Biochemist: The target is a thioesterase from Bacteroidota, possibly one domain of a larger protein, and the binder is an 88-residue minibinder.

Target sequence: MRTNEISFRIRYSETDQMGVVYHGNYAQYLELARVEWLRALGISYKNMEEGGIMLPVISLSIKYLKPALYDDLITVKVILNKKPAVRIEFDYEITNEAGELLATANTVLVFMDMKRKRPTKCPQLLLDKLKY

Starting binder: GKVRVTLTLLQAAALHARLSAIAPETTVTVELDIASPGAYERMVAALLSDEVEEEGVPRLSAGVRELRARVRDDEVTVDYEDDGAPLQ

Predicted structure:
């Protein structure tokens, strides 16, 4: 199991007139977190694309428990529980400063060979970093 | 009862907003066809848009706990079970 956390403040532009985060922003929070999860392993999404592999999302699941509000400091924890193969699956936990769980989520992404436009195996470099 | 509807991305965004407003402990799952390039980015853009399509969007009861969507070529097939009684 490998985890990473990021934290950031919710801004006005992310909220409705009541100060509640538009639920559509959660997809962007999850993306930020998984991109930083990869970067923590020394792998940038940009470099992976330059090497001919993209990582599109094929499934996104979010359970909304409590609202996130303007000026909250939220923490997004990204969790990898399974060895990646053609697909990589992340679980997420989103908490506020009080430690309350605001949302949970799951994404499934697929490694895609950009030149051949078909699924491919997880890059060996990533598997080596995860010590599988 | 079980509900299945086909919506545009903007109608699906409106449905998602209604679900979030009336049933906050609900799980939304979206599956995307990898043969439809750019579908995820267009879905996210629709979810962030202030321009939604309310006409043709089904009403939701507070009993909805799970909604599943399948996106293909900007068409969204949405499935959910609504335990609330429909108007007779």
């Amino acid at each position: 199991m490998r985890t990473n956390e990021i934290s950031f403040r919710i801004r006005y532009s992310e909220t409705d007139q009541m100060g509640v985060v538009y639920h559509g922003n959660y997809a962007q929070y999850l993306e930020l977190a998984r991109v930083e999860w990869l970067r923590a392993l020394g792998i940038s999404y940009k470099n992976m694309e330059e090497g001919g592999i993209m990582l599109p999302v094929i499934s996104l699941s979010i359970k909304y428990l409590k609202p996130a509000l303007y000026d909250d400091l939220i923490t997004v924890k990204v969790i990898l529980n399974k060895k990646p193969a053609v697909r990589i699956e992340f679980d997420y936990e989103i908490t506020n400063e009080a430690g309350e769980l605001l949302a949970t989520a799951n994404t499934v992404l697929v490694f895609m060979d950009m030149k051949r436009k078909r699924p491919t195996k997880c890059p060996q470099l990533l598997l080596d970093k995860l010590k599988y | 009862g079980k509900v299945r509807v086909t919506l545009t991305l903007l109608q699906a965004a409106a449905l998602h907003a209604r679900l979030s407003a009336i049933a906050p402990e609900t799980t939304v799952t979206v599956e995307l066809d990898i043969a439809s390039p750019g579908a995820y980015e267009r879905m996210v853009a629709a979810l962030l848009s202030d321009e939604v399509e309310e006409e043709g969007v089904p009403r939701l009861s507070a009993g909805v706990r799970e909604l599943r969507a399948r996106v293909r070529d900007d068409e969204v097939t949405v499935d959910y079970e609504d335990d609330g009684a429909p108007l007779q």

What does the site look like?

Structural biologist: It combines a strand edge, from target Ile58 to Tyr64, with a helix bearing His23 and Gln28. The binder's second strand pairs with that edge, and both its helices add side-chain contacts. All structures and binding outcomes here are computed, and none is measured.

Biochemist: Binder Leu32, on the pairing strand, lies against target Val57 and Ile58 and shares a backbone hydrogen bond with Ile58. What does L32F do?

Structural biologist: Computed binding goes up sharply, and this design becomes the baseline. Phe32 has the same partners and backbone bond, so its larger ring probably covers that hydrophobic patch more fully.

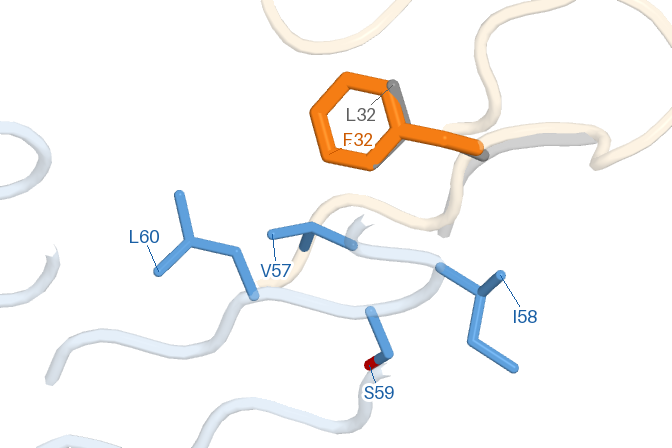
L32F beside target Val57, Ile58 and Leu60, with the old side chain gray, the new one orange and target residues blue. Throughout, dashed lines are the polar contacts of just the one model drawn; only those that persist from model to model count as bonds in the text.

Biochemist: In the binder's first helix, His16 touches target His23 and hydrogen-bonds to Tyr64. How does H16R fare?

Structural biologist: It is a far poorer predicted binder. Arg16 touches both residues, but its hydrogen bond moves to His23. Binder Glu25 also loses its backbone bond to target Tyr64, and binder Thr27 its contact with target Lys63. The longer side chain may unsettle this end of the pairing.

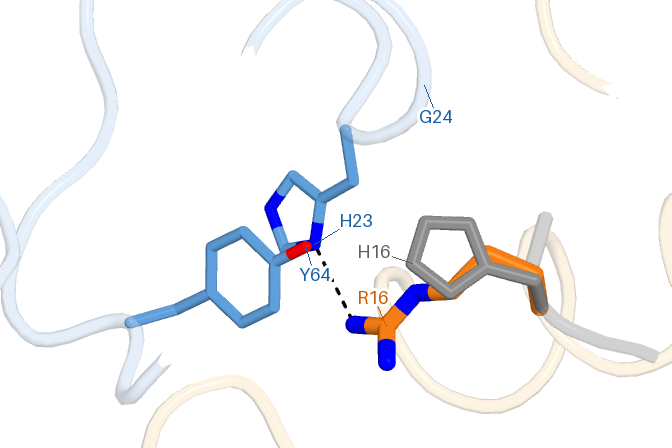
H16R with target His23, Gly24 and Tyr64.

Biochemist: What about T27I, where the baseline's strand threonine rests against target Lys63?

Structural biologist: That design is expected to be a much weaker binder. It cannot be placed reliably on the target, so its contacts are unknown. Both side chains are beta-branched, which suggests that threonine's hydroxyl or smaller size matters.

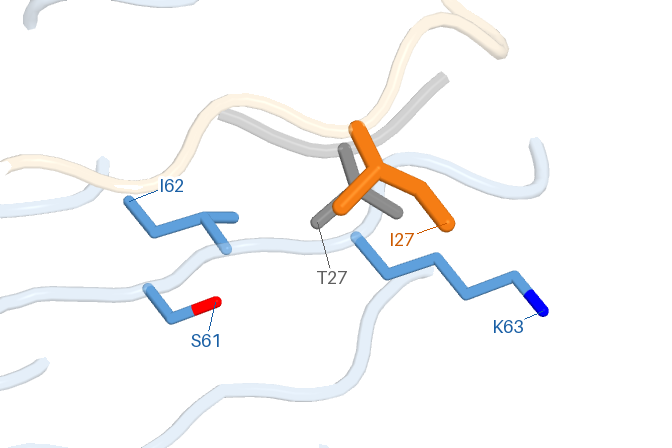
T27I superimposed on the baseline pose, near target Ser61, Ile62 and Lys63.

Biochemist: Leu48, in the binder's second helix, meets target Asn25 and Gln28. What happens with L48Y?

Structural biologist: Computed binding drops steeply. Tyr48 touches and hydrogen-bonds to Gln28 but leaves Asn25, and the backbone bond from binder Glu25 to target Tyr64 disappears. A rigid ring may fit awkwardly against the target helix.

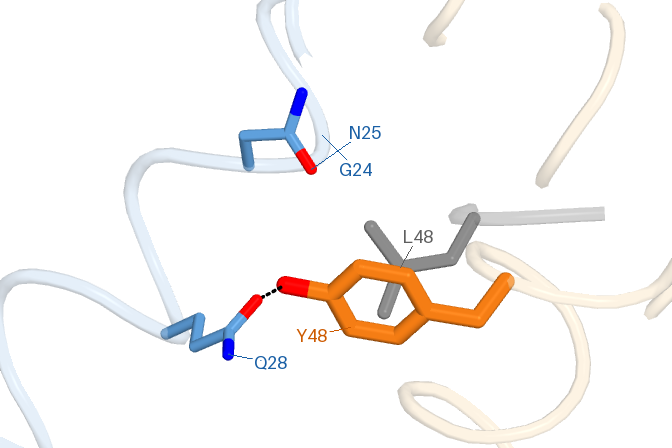
L48Y facing target Gly24, Asn25 and Gln28.

Biochemist: On the same binder helix, Tyr40 leans on target Val57. And Y40D?

Structural biologist: It gives a much poorer predicted binder, with no dependable bound arrangement. Aspartate probably removes useful packing while bringing a charge close to a nonpolar side chain.

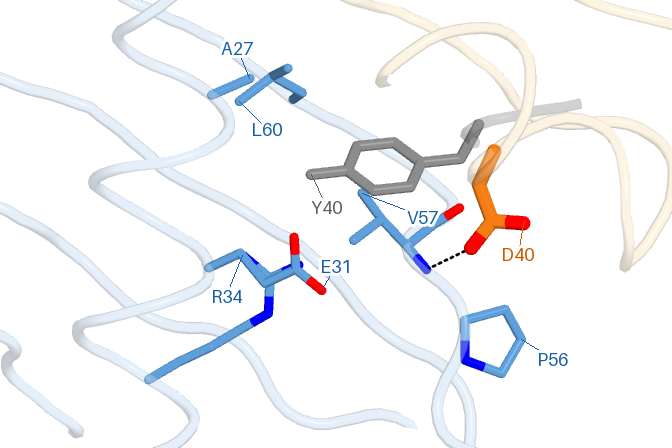
Y40D among target Glu31, Arg34, Val57 and Leu60.

Biochemist: Y40T replaces that same ring beside target Val57 with a neutral residue. How does it compare with the baseline?

Structural biologist: Computed binding again falls a long way, and the binder's placement is uncertain. Charge alone therefore seems an insufficient explanation, since what both substitutions share is the loss of tyrosine's reach and aromatic surface.

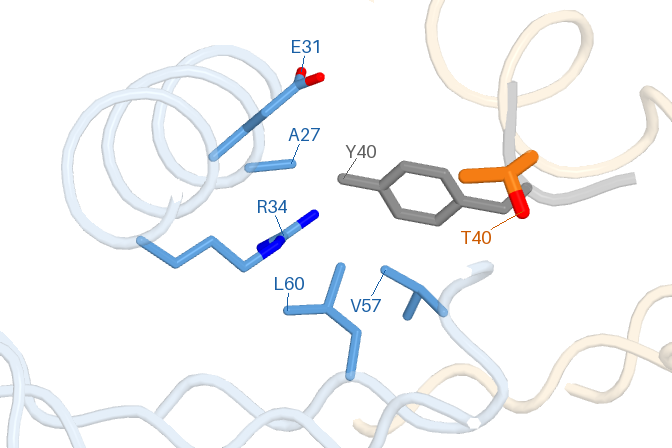
Y40T with target Ala27, Glu31, Arg34 and Val57.

Biochemist: What does L48F make of the leucine's place against target Asn25 and Gln28?

Structural biologist: A far weaker binder is expected, and no convincing complex emerges. Taken with tyrosine, this points to the aromatic ring as the likely difficulty, with or without a hydroxyl.

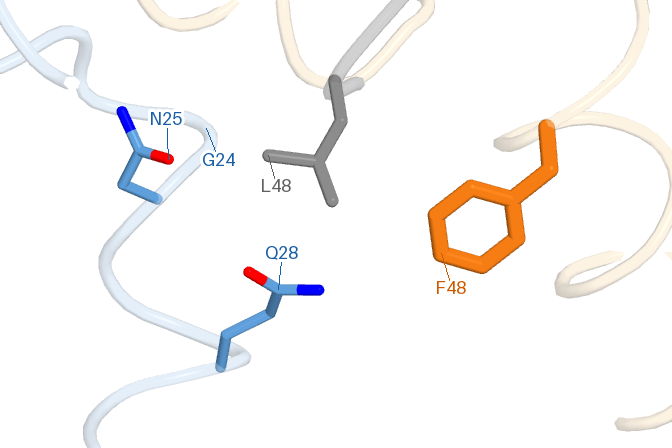
L48F overlaid on the baseline pose, beside target Gly24, Asn25 and Gln28.

Biochemist: T27D puts an acid where binder Thr27 touches target Lys63. What follows?

Structural biologist: This is a much poorer predicted binder. Asp27 only grazes target Ile62 and Lys63. Target Tyr64 loses its backbone bonds to binder Glu25 and Thr26, along with its contact with binder Val28. Aspartate generally suits strands poorly, but isoleucine suits them well and also lowers computed binding, so the preference may be for threonine's particular size and polarity.

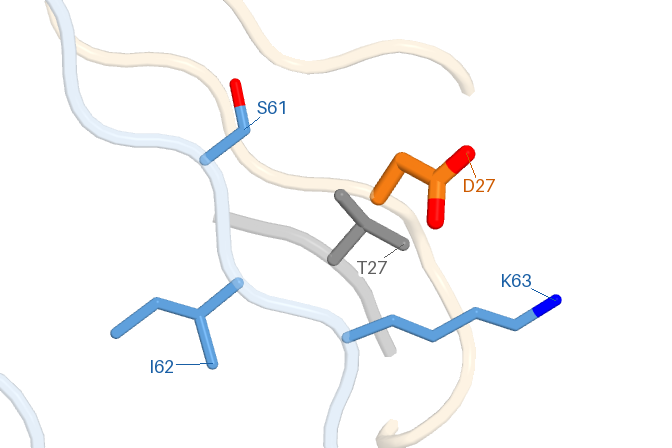
T27D alongside target Ser61, Ile62 and Lys63.

Biochemist: And L48S, which shrinks the side chain meeting target Asn25 and Gln28?

Structural biologist: Computed binding is about level, so the baseline keeps leucine. Ser48 touches target Gly24 instead. Binder His16 and Val44 gain contacts with target Tyr64 and Ala27 respectively, while binder Thr27 parts from target Lys63. Leucine's packing here appears dispensable.

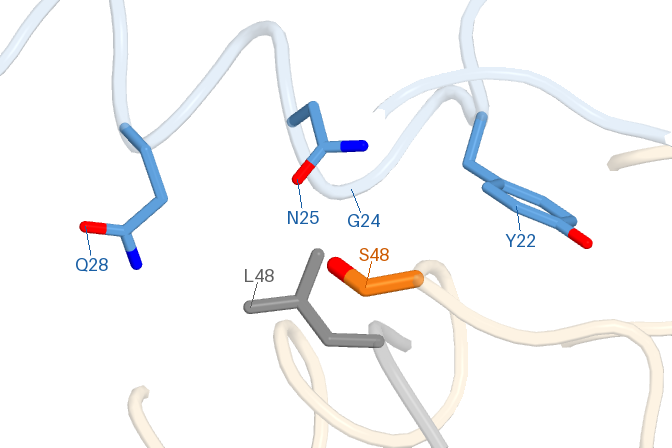
L48S near target Tyr22, Gly24, Asn25 and Gln28.

Biochemist: Binder Val30 pairs with target Leu60 through a backbone hydrogen bond. What is the effect of V30Y?

Structural biologist: The design is expected to be a much stronger binder, and V30Y joins L32F in the baseline. Tyr30 keeps the backbone bond without gaining a partner. Elsewhere, binder Ser20, Val44 and Leu48 now meet target Tyr64, Ala27 and Gly24 respectively, while binder Val28 leaves target Tyr64 and binder Ile34 leaves target Val110. The ring may change how the binder sits, but its own contacts do not explain the gain.

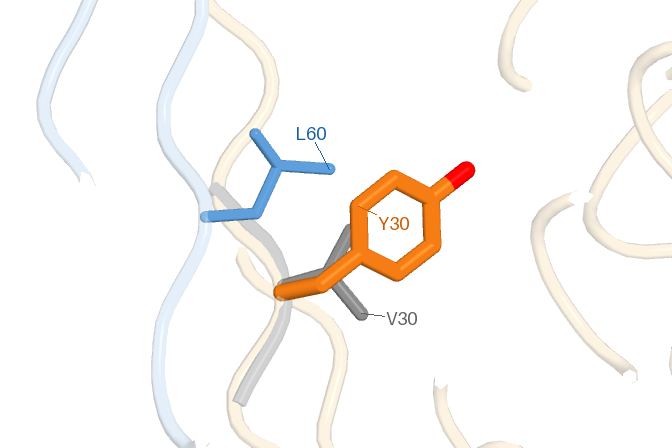
V30Y opposite target Leu60.

Biochemist: Binder Leu48 now touches target Gly24, Asn25 and Gln28. How does L48Y behave in this setting?

Structural biologist: Computed binding goes down. Tyr48 retains those partners and hydrogen-bonds to Gln28, and binder Ile34 regains target Val110. The contacts leave the decline unexplained, though it agrees with the earlier aromatic substitutions here.

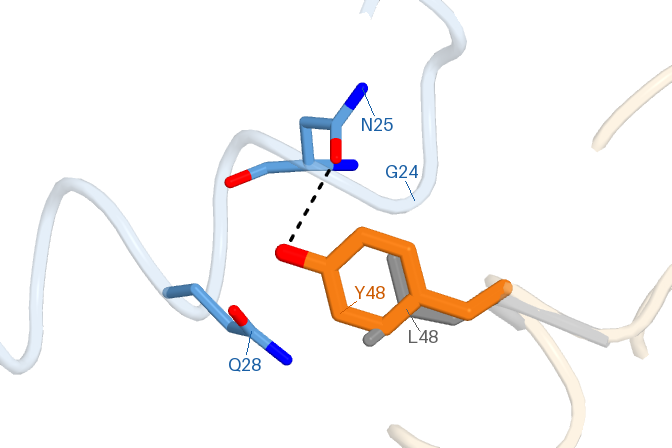
L48Y in the Tyr30 background, with target Gly24, Asn25 and Gln28.

Biochemist: Back on the strand, binder Val28 makes a backbone bond with target Ile62. What about V28F?

Structural biologist: It is a poorer predicted binder. Phe28 preserves that bond, and both it and binder His16 gain packing against target Tyr64. Crowding is possible, but the contacts show no clear cause.

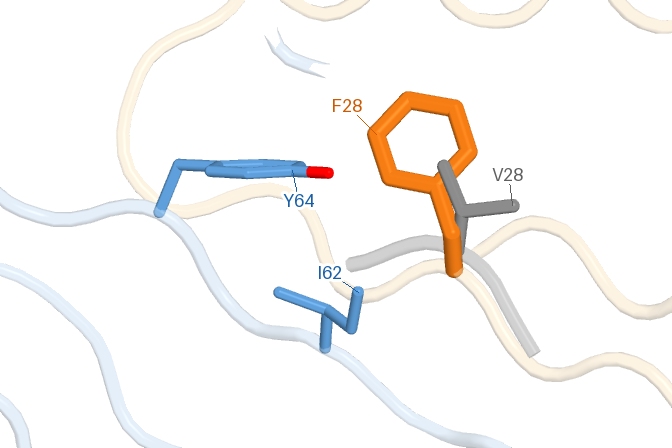
V28F next to target Ile62 and Tyr64.

Biochemist: Val44, in the binder's second helix, sits against target Ala27. How does V44F do?

Structural biologist: A weaker binder is expected. Phe44 still meets Ala27, while binder Leu48 loses target Gln28. The extra bulk may nudge the two helices apart.

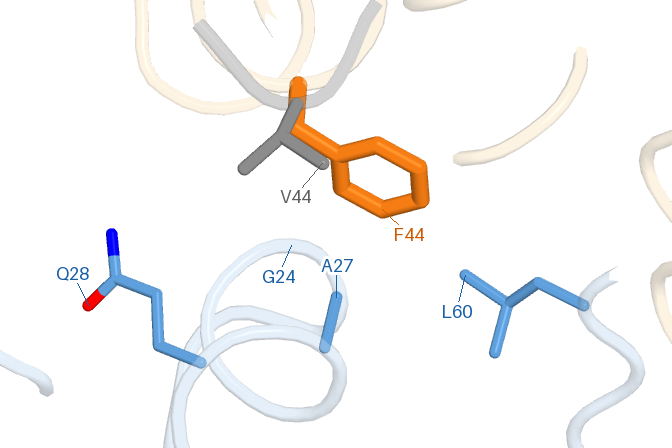
V44F with target Gly24, Ala27, Gln28 and Leu60.

Biochemist: L48K brings a charge to the position touching target Gly24, Asn25 and Gln28. What changes?

Structural biologist: Computed binding is essentially unchanged, and leucine stays. Lys48 touches only Gln28, to which it also hydrogen-bonds. A flexible polar chain can probably adapt to this polar surface more readily than a ring can.

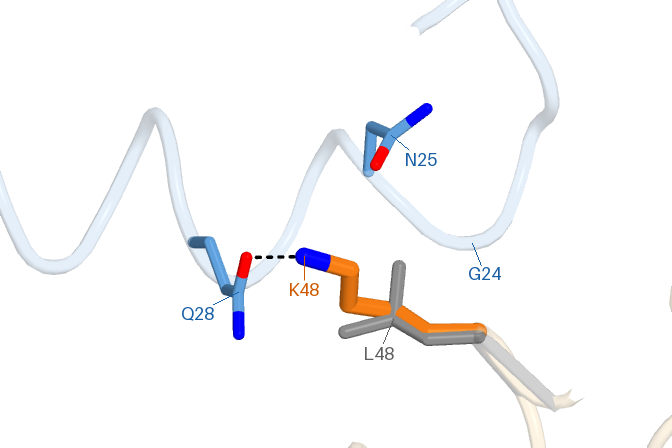
L48K beside target Gly24, Asn25 and Gln28.

Biochemist: Glu25, in a binder loop, makes a backbone bond to target Tyr64 and touches Leu65. What does E25S do?

Structural biologist: It is a comparable predicted binder and is not carried forward. Ser25 keeps the backbone bond and gives up Leu65, suggesting that the glutamate side chain contributes little.

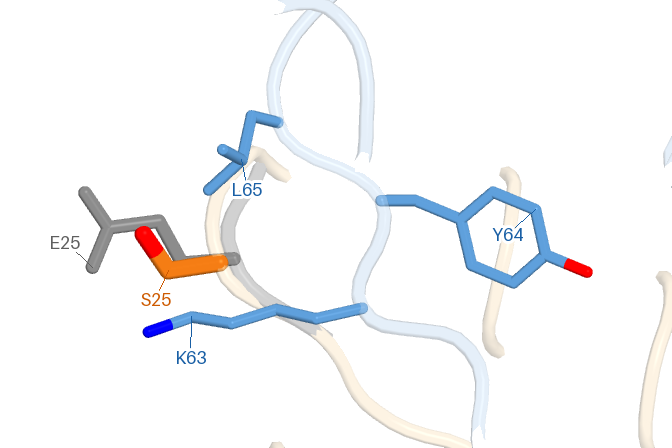
E25S near target Lys63, Tyr64 and Leu65.

Biochemist: Binder Thr26, on the strand, also bonds to the backbone of target Tyr64. How does T26Y turn out?

Structural biologist: Computed binding goes up, and the substitution is kept. Tyr26 holds the backbone bond and now also packs against Tyr64. Binder His16 gains packing there too, and binder Ile34 recovers target Val110. In exchange, target Tyr64 loses its contact with binder Ser20 and its backbone bond to binder Glu25. The added aromatic packing plausibly outweighs those losses.

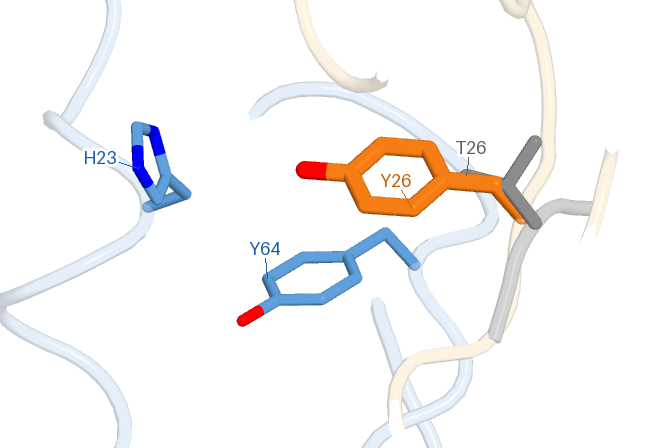
T26Y with target His23 and Tyr64.

Biochemist: Which design ranks highest overall?

Structural biologist: T26Y+V30Y+L32F, which is a far better predicted binder than the start and has a confidently modelled interface.

Its sequence is: GKVRVTLTLLQAAALHARLSAIAPEYTVTYEFDIASPGAYERMVAALLSDEVEEEGVPRLSAGVRELRARVRDDEVTVDYEDDGAPLQ

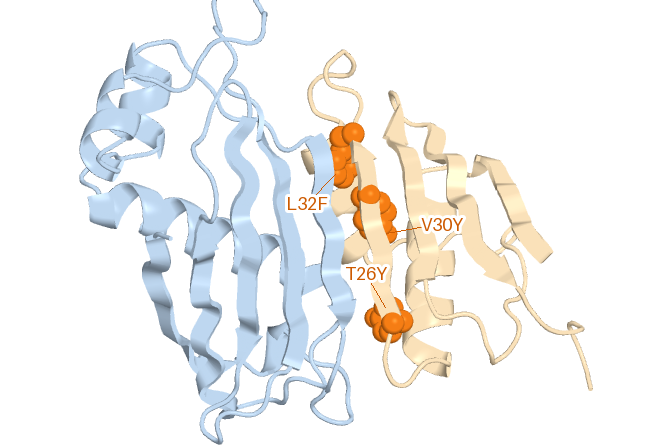
The whole complex, with the target pale blue, the binder pale orange and the side chains of T26Y+V30Y+L32F as orange spheres.

Biochemist: So what does this target want from a binder?

Structural biologist: The predictions favor a paired strand, with binder positions 26, 28, 30 and 32 making backbone bonds to target Tyr64, Ile62, Leu60 and Ile58 respectively. They favor aromatic side chains selectively: tyrosine at 26 against target Tyr64, tyrosine at 30, and phenylalanine at 32 over target Val57 and Ile58. Valine is preferred to phenylalanine at 28, and threonine to isoleucine or aspartate at 27. Binder Thr29 hydrogen-bonds to target Ser61, though no substitution tests it.

In the binder's helices, they favor histidine over arginine at 16, beside target His23 and Tyr64, a large tyrosine at 40 against target Val57, and a compact valine at 44 against target Ala27. Binder position 25 tolerates serine, and 48 accepts leucine, serine or lysine. They argue against small polar residues at 40 and aromatic rings at 44 or 48, even when a ring brings an extra hydrogen bond.